Biochemist: The target is the arsenical resistance operon trans-acting repressor ArsD from Eubacterium: MKDETKFEIYEPARMTNEQKEQLRKITPLLDALIERDYSISIFNFATDEEEFLDHPIIGQALIMEGEGLLPITLINGEVKRMGTFPNNAEIGEWLQLNSEELLDILKVFREESGVGCSCGTCC

The starting nanobody, numbered sequentially along its chain, is: QVQLQESGGGLVQAGGSLRLSCAASGTTISINSMGWYRQAPGKERELVAGITTGGGTRYADSVKGRFTISRDNAKNTVYLQMNSLKPEDTAVYYCAVVLWAGGSERIIPLYWGQGTQVTVSS

Folding the sequences together gives this model.
Amino acid sequence: MKDETKFEIYEPARMTNEQKEQLRKITPLLDALIERDYSISIFNFATDEEEFLDHPIIGQALIMEGEGLLPITLINGEVKRMGTFPNNAEIGEWLQLNSEELLDILKVFREESGVGCSCGTCC
Amino acid sequence: QVQLQESGGGLVQAGGSLRLSCAASGTTISINSMGWYRQAPGKERELVAGITTGGGTRYADSVKGRFTISRDNAKNTVYLQMNSLKPEDTAVYYCAVVLWAGGSERIIPLYWGQGTQVTVSS
Repeated sequence: MKDETKFEIYEPARMTNEQKEQLRKITPLLDALIERDYSISIFNFATDEEEFLDHPIIGQALIMEGEGLLPITLINGEVKRMGTFPNNAEIGEWLQLNSEELLDILKVFREESGVGCSCGTCC
Repeated sequence: QVQLQESGGGLVQAGGSLRLSCAASGTTISINSMGWYRQAPGKERELVAGITTGGGTRYADSVKGRFTISRDNAKNTVYLQMNSLKPEDTAVYYCAVVLWAGGSERIIPLYWGQGTQVTVSS
């Protein structure tokens, strides 16, 4: 039986280029975890406003600081990160993925994305 | 509705001690970072002490060694033990629910209590 650890990200409506790149790096892992029935919820302020405003912590953060504290990541309702997206290692740690699971997911991502040598000589 | 109720303030002689309590409702302090702030007349509210969900703490330099923040998750209550009190500690003390997440130096107050007056006489 899988532990029902709840992973939630609350994204800003508008992202900086740096935030977009951070999100791009973790999206394959998050998609693979969703496919494996992990409890992953990703909310964006532009499309999911009610989820933000009805949340006692996220809603108040918006009142106090606007989108300036986003993205915010929660594990089982506890805030684990704010202002930046987590990296793949942090996600694996918080969701208690063993090393084999994480490596398998990341290996598939690298093969699908073509990550590696682009020059045709070092591969 | 998140509500915070402070108690334990009052008048005390310099060198004395007080323990402040903050009872929370509408939220669970076991999954939230918490803080104590104070505001002296004519000054901005300042962080006195903060405590993370994991028990990590931070103190203002002016209170280090004299004040101790703690929590009792079973009672959903946060405490501030204030020892060796000085007239400079005179202020209204506020409990807060704060954002204070791993890797961040920032502590952002989200919800406030109504405050409790602490007056330290010389």

Structural biologist: All structures and binding effects here come from prediction rather than laboratory testing.

Biochemist: Is the I31F variant predicted to hold the target more tightly?

Structural biologist: Seemingly not; its grip loosens. The binder's Ile31, in CDR1, packs against target Gly77 and Glu78. Phenylalanine only grazes the stretch from Asn76 to Val79, so its flat ring probably fits less snugly.

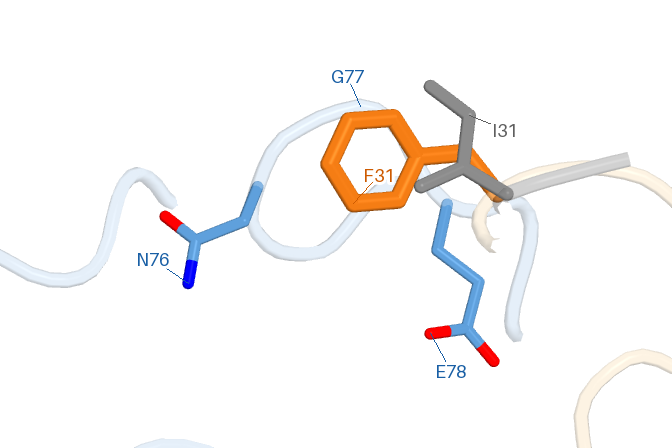
I31F beside target Asn76, Gly77 and Glu78, with the old side chain gray, the new orange and target residues blue. Each close-up shows one of several predicted models, with close polar atoms joined by dashes; only those that persist from model to model count as bonds in the text.

Biochemist: After Y111V, does the modelled binder attach better?

Structural biologist: No, far less well. Tyr111, in CDR3, packs against target Pro56 and Gln60 and hydrogen-bonds to Pro56's backbone. Valine lacks both ring and hydroxyl, and yields no reliable pose.

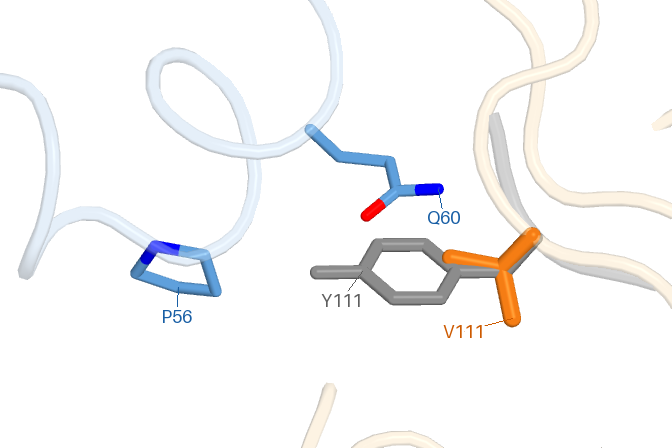
Y111V overlaid on the earlier pose, near target Pro56 and Gln60.

Biochemist: True or false: V97L is expected to favor binding.

Structural biologist: True. Val97, in CDR3, only brushes Ile57 on a target helix, whereas leucine packs against it. The extra carbon probably closes a hydrophobic gap. This variant becomes the template, the design that further substitutions build on.

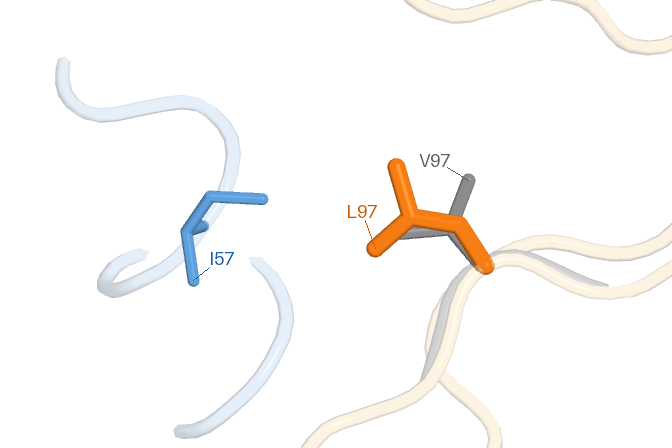
V97L beside target Ile57.

Biochemist: Is predicted binding diminished by L97W?

Structural biologist: Yes, greatly. Tryptophan keeps leucine's contact with target Ile57 and adds Pro56, but the binder's Leu110 loses its packing on target Ala61. The bulky ring may disturb the neighboring fit.

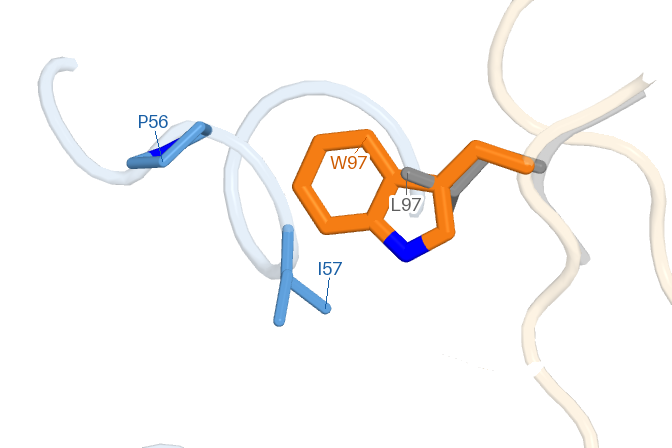
L97W beside target Pro56 and Ile57.

Biochemist: Is the A101P variant a stronger or weaker binder in the predictions?

Structural biologist: Stronger. In the template, Ala101 of CDR3 just grazes target Met82. Proline packs along a target strand, against Val79, Lys80, Arg81 and Met82. Its ring offers more surface and may stiffen the loop. Pro101 joins the template.

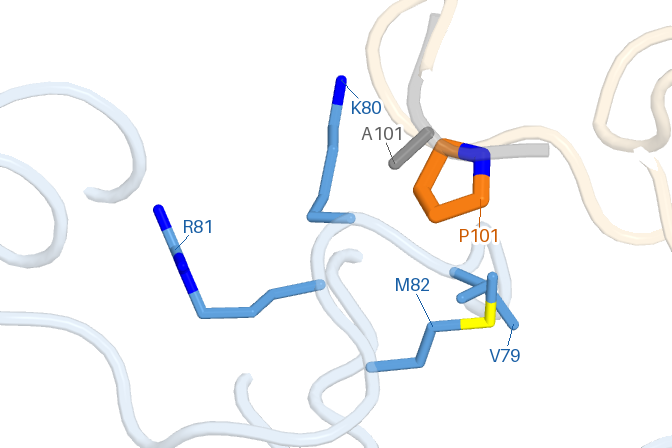
A101P along target Val79, Lys80, Arg81 and Met82.

Biochemist: Does P101G strengthen or weaken the modelled complex?

Structural biologist: It weakens it. Proline's packing along the strand dwindles to a faint touch on target Met82, and the binder's Ile108 loses its own Met82 contact. With no side chain, glycine probably leaves the loop too flexible.

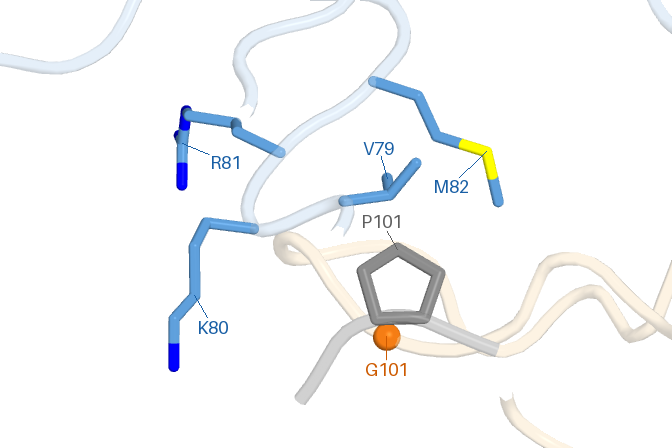
P101G along target Val79, Lys80, Arg81 and Met82.

Biochemist: Does Y111S tighten the predicted hold?

Structural biologist: Seemingly not; it loosens greatly. Tyrosine's hydrogen bond and packing at target Pro56 disappear, and serine scarcely reaches Gln60. A hydroxyl on so short a side chain apparently cannot replace one carried on a ring.

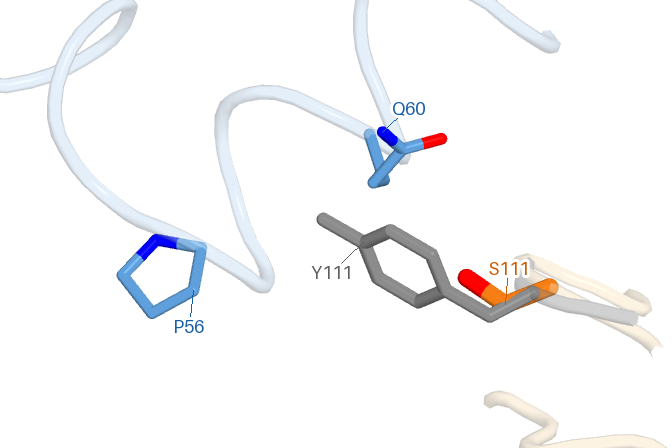
Y111S near target Pro56 and Gln60.

Biochemist: Is the binder expected to attach better after L110Y?

Structural biologist: No, much less well. Leu110, in CDR3, nestles against target Ile57, Gln60 and Ala61, and forms a backbone hydrogen bond with Gln60. Tyrosine gives no dependable pose, perhaps because it is too large for that patch of helix.

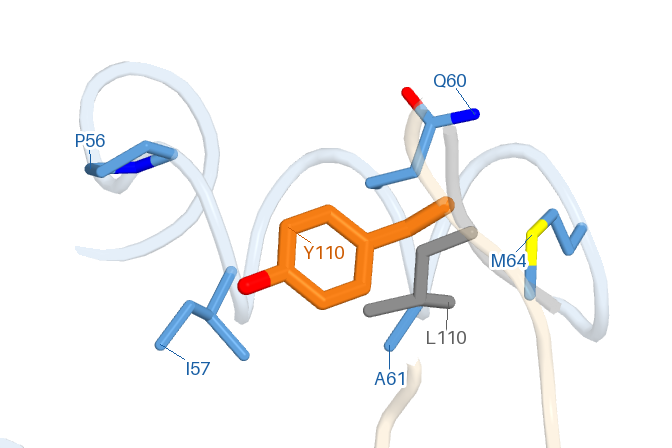
L110Y near target Pro56, Ile57, Gln60, Ala61 and Met64.

Biochemist: True or false: the predictions have I108V favoring binding.

Structural biologist: True. Ile108, in CDR3, packs against target Leu69 and Met82, while the smaller valine keeps only Leu69. The contacts don't explain the gain. Val108 joins Leu97 and Pro101 in the template.

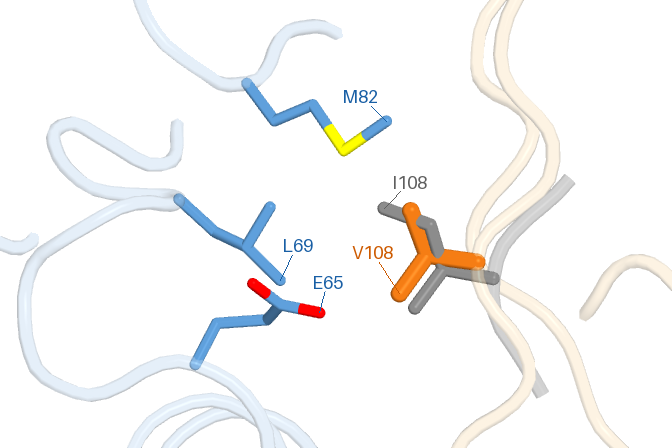
I108V near target Glu65, Leu69 and Met82.

Biochemist: Does L97P diminish computed binding?

Structural biologist: Yes, sharply. Leucine packs against target Ile57, but with proline the complex has no reliable pose. Proline has less reach and no backbone NH, so it may distort the base of CDR3.

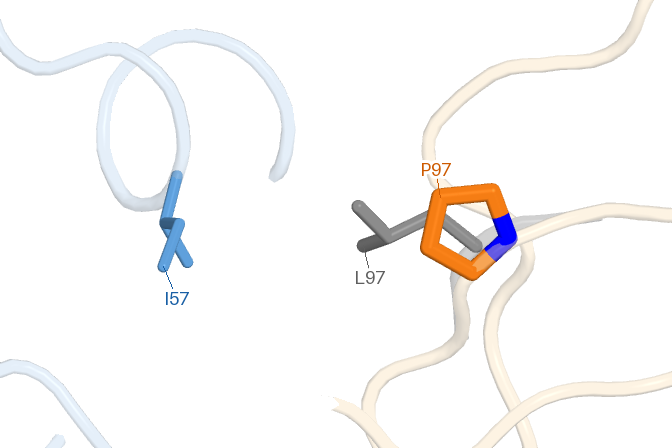
L97P near target Ile57.

Biochemist: On the current template, does I31F make a stronger or weaker predicted binder?

Structural biologist: Weaker. Phenylalanine packs against target Glu78 but gives up isoleucine's contact with Gly77. Again, the branched side chain seems the better fit.

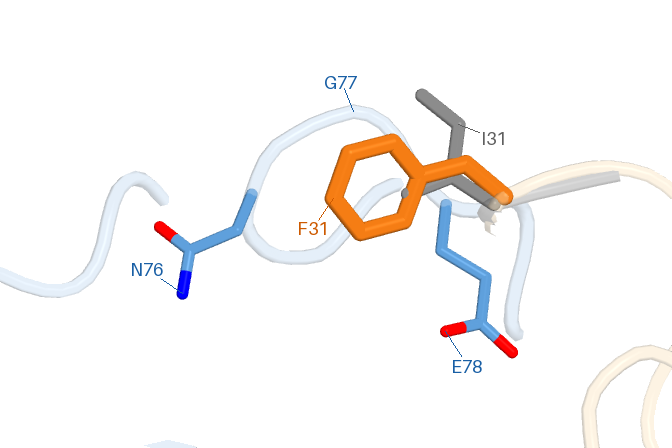
I31F near target Asn76, Gly77 and Glu78.

Biochemist: Is L99R expected to strengthen or weaken the complex?

Structural biologist: To weaken it greatly. Leu99, in CDR3, rests on target Val79 and Met82, both hydrophobic. Arginine leaves the pose uncertain, plausibly because burying a charge there is costly.

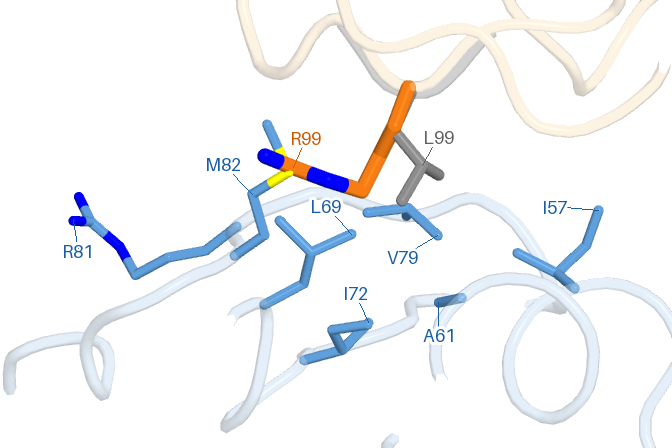
L99R overlaid on the earlier pose, near target Ile57, Ala61, Leu69, Ile72, Val79, Arg81 and Met82.

Biochemist: Does the modelled L110T variant grip more tightly?

Structural biologist: Seemingly not; it grips far more loosely, with no trustworthy pose. Threonine is probably too short and polar to reproduce leucine's packing on target Ile57, Gln60 and Ala61. Taken with tyrosine's result, this suggests a need for a medium-sized hydrophobic residue.

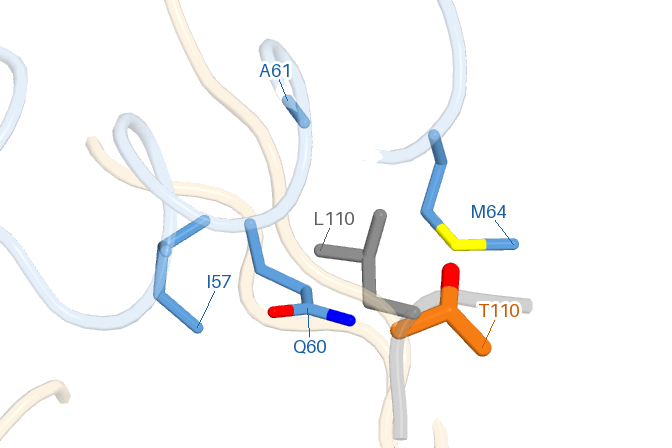
L110T overlaid on the earlier pose, near target Ile57, Gln60, Ala61 and Met64.

Biochemist: After I31N, is predicted attachment better than before?

Structural biologist: No, it is poorer. Asparagine keeps isoleucine's packing on target Gly77 and Glu78 and adds a hydrogen bond to the backbone of Asn76. The contacts alone don't account for the loss, though that bond may not repay the cost of shedding water from the amide.

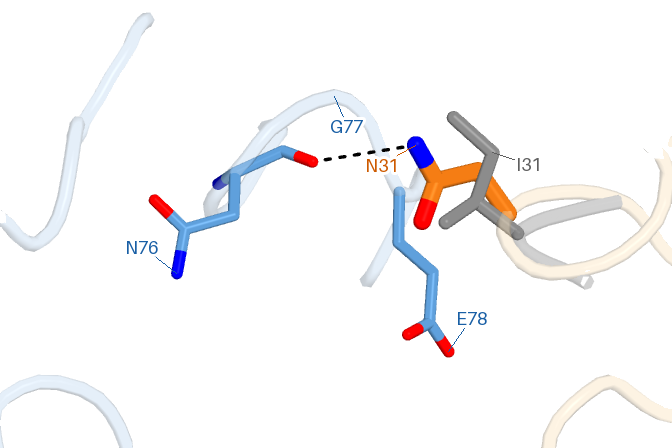
I31N beside target Asn76, Gly77 and Glu78.

Biochemist: True or false: R106S would favor binding in the predictions.

Structural biologist: False; it would strongly disfavor binding. Arg106, in CDR3, forms a salt bridge with target Glu65. Short, uncharged serine cannot, and no reliable pose emerges, suggesting that this charge pair anchors the loop.

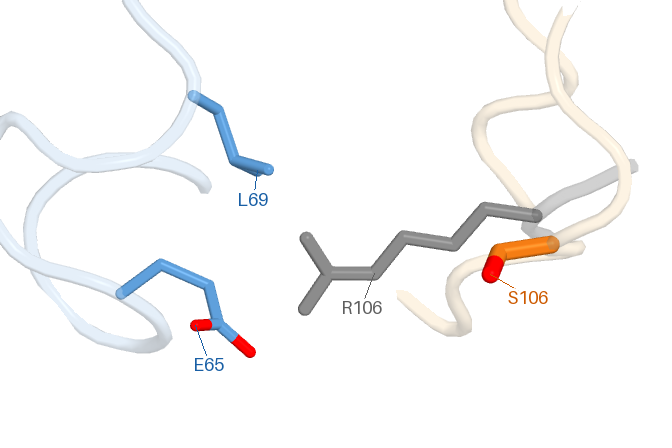
R106S overlaid on the earlier pose, near target Glu65 and Leu69.

Biochemist: Which design is best overall?

Structural biologist: The template carrying V97L, A101P and I108V. It is predicted to bind far better than the starting nanobody, with a confidently modelled interface. Its sequence is: QVQLQESGGGLVQAGGSLRLSCAASGTTISINSMGWYRQAPGKERELVAGITTGGGTRYADSVKGRFTISRDNAKNTVYLQMNSLKPEDTAVYYCALVLWPGGSERIVPLYWGQGTQVTVSS

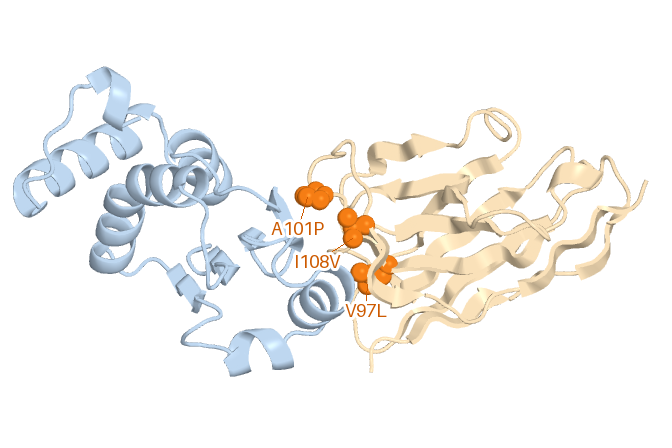
The whole final complex, with the target pale blue, the binder pale orange and the side chains changed from the start as orange spheres.

Biochemist: What does this target want from a binder?

Structural biologist: The predictions favor a closely fitted, largely hydrophobic CDR3. Against the target helix around Ile57, they favor leucines at binder positions 97 and 110, and a tyrosine at 111 that both packs and hydrogen-bonds. Against the strand from Val79 to Met82, they favor the binder's Leu99 and Pro101. Compact Val108 sits on target Leu69, and positively charged Arg106 pairs with target Glu65.

Outside CDR3, they prefer isoleucine at 31 to phenylalanine or asparagine. The binder's Thr53, in CDR2, hydrogen-bonds to target Glu78, though no step tests it.

They disfavor large aromatics at 97 or 110, proline at 97, a positive charge at 99, glycine at 101, and short replacements at 106, 110 or 111. Fit appears to matter more than simply adding contacts.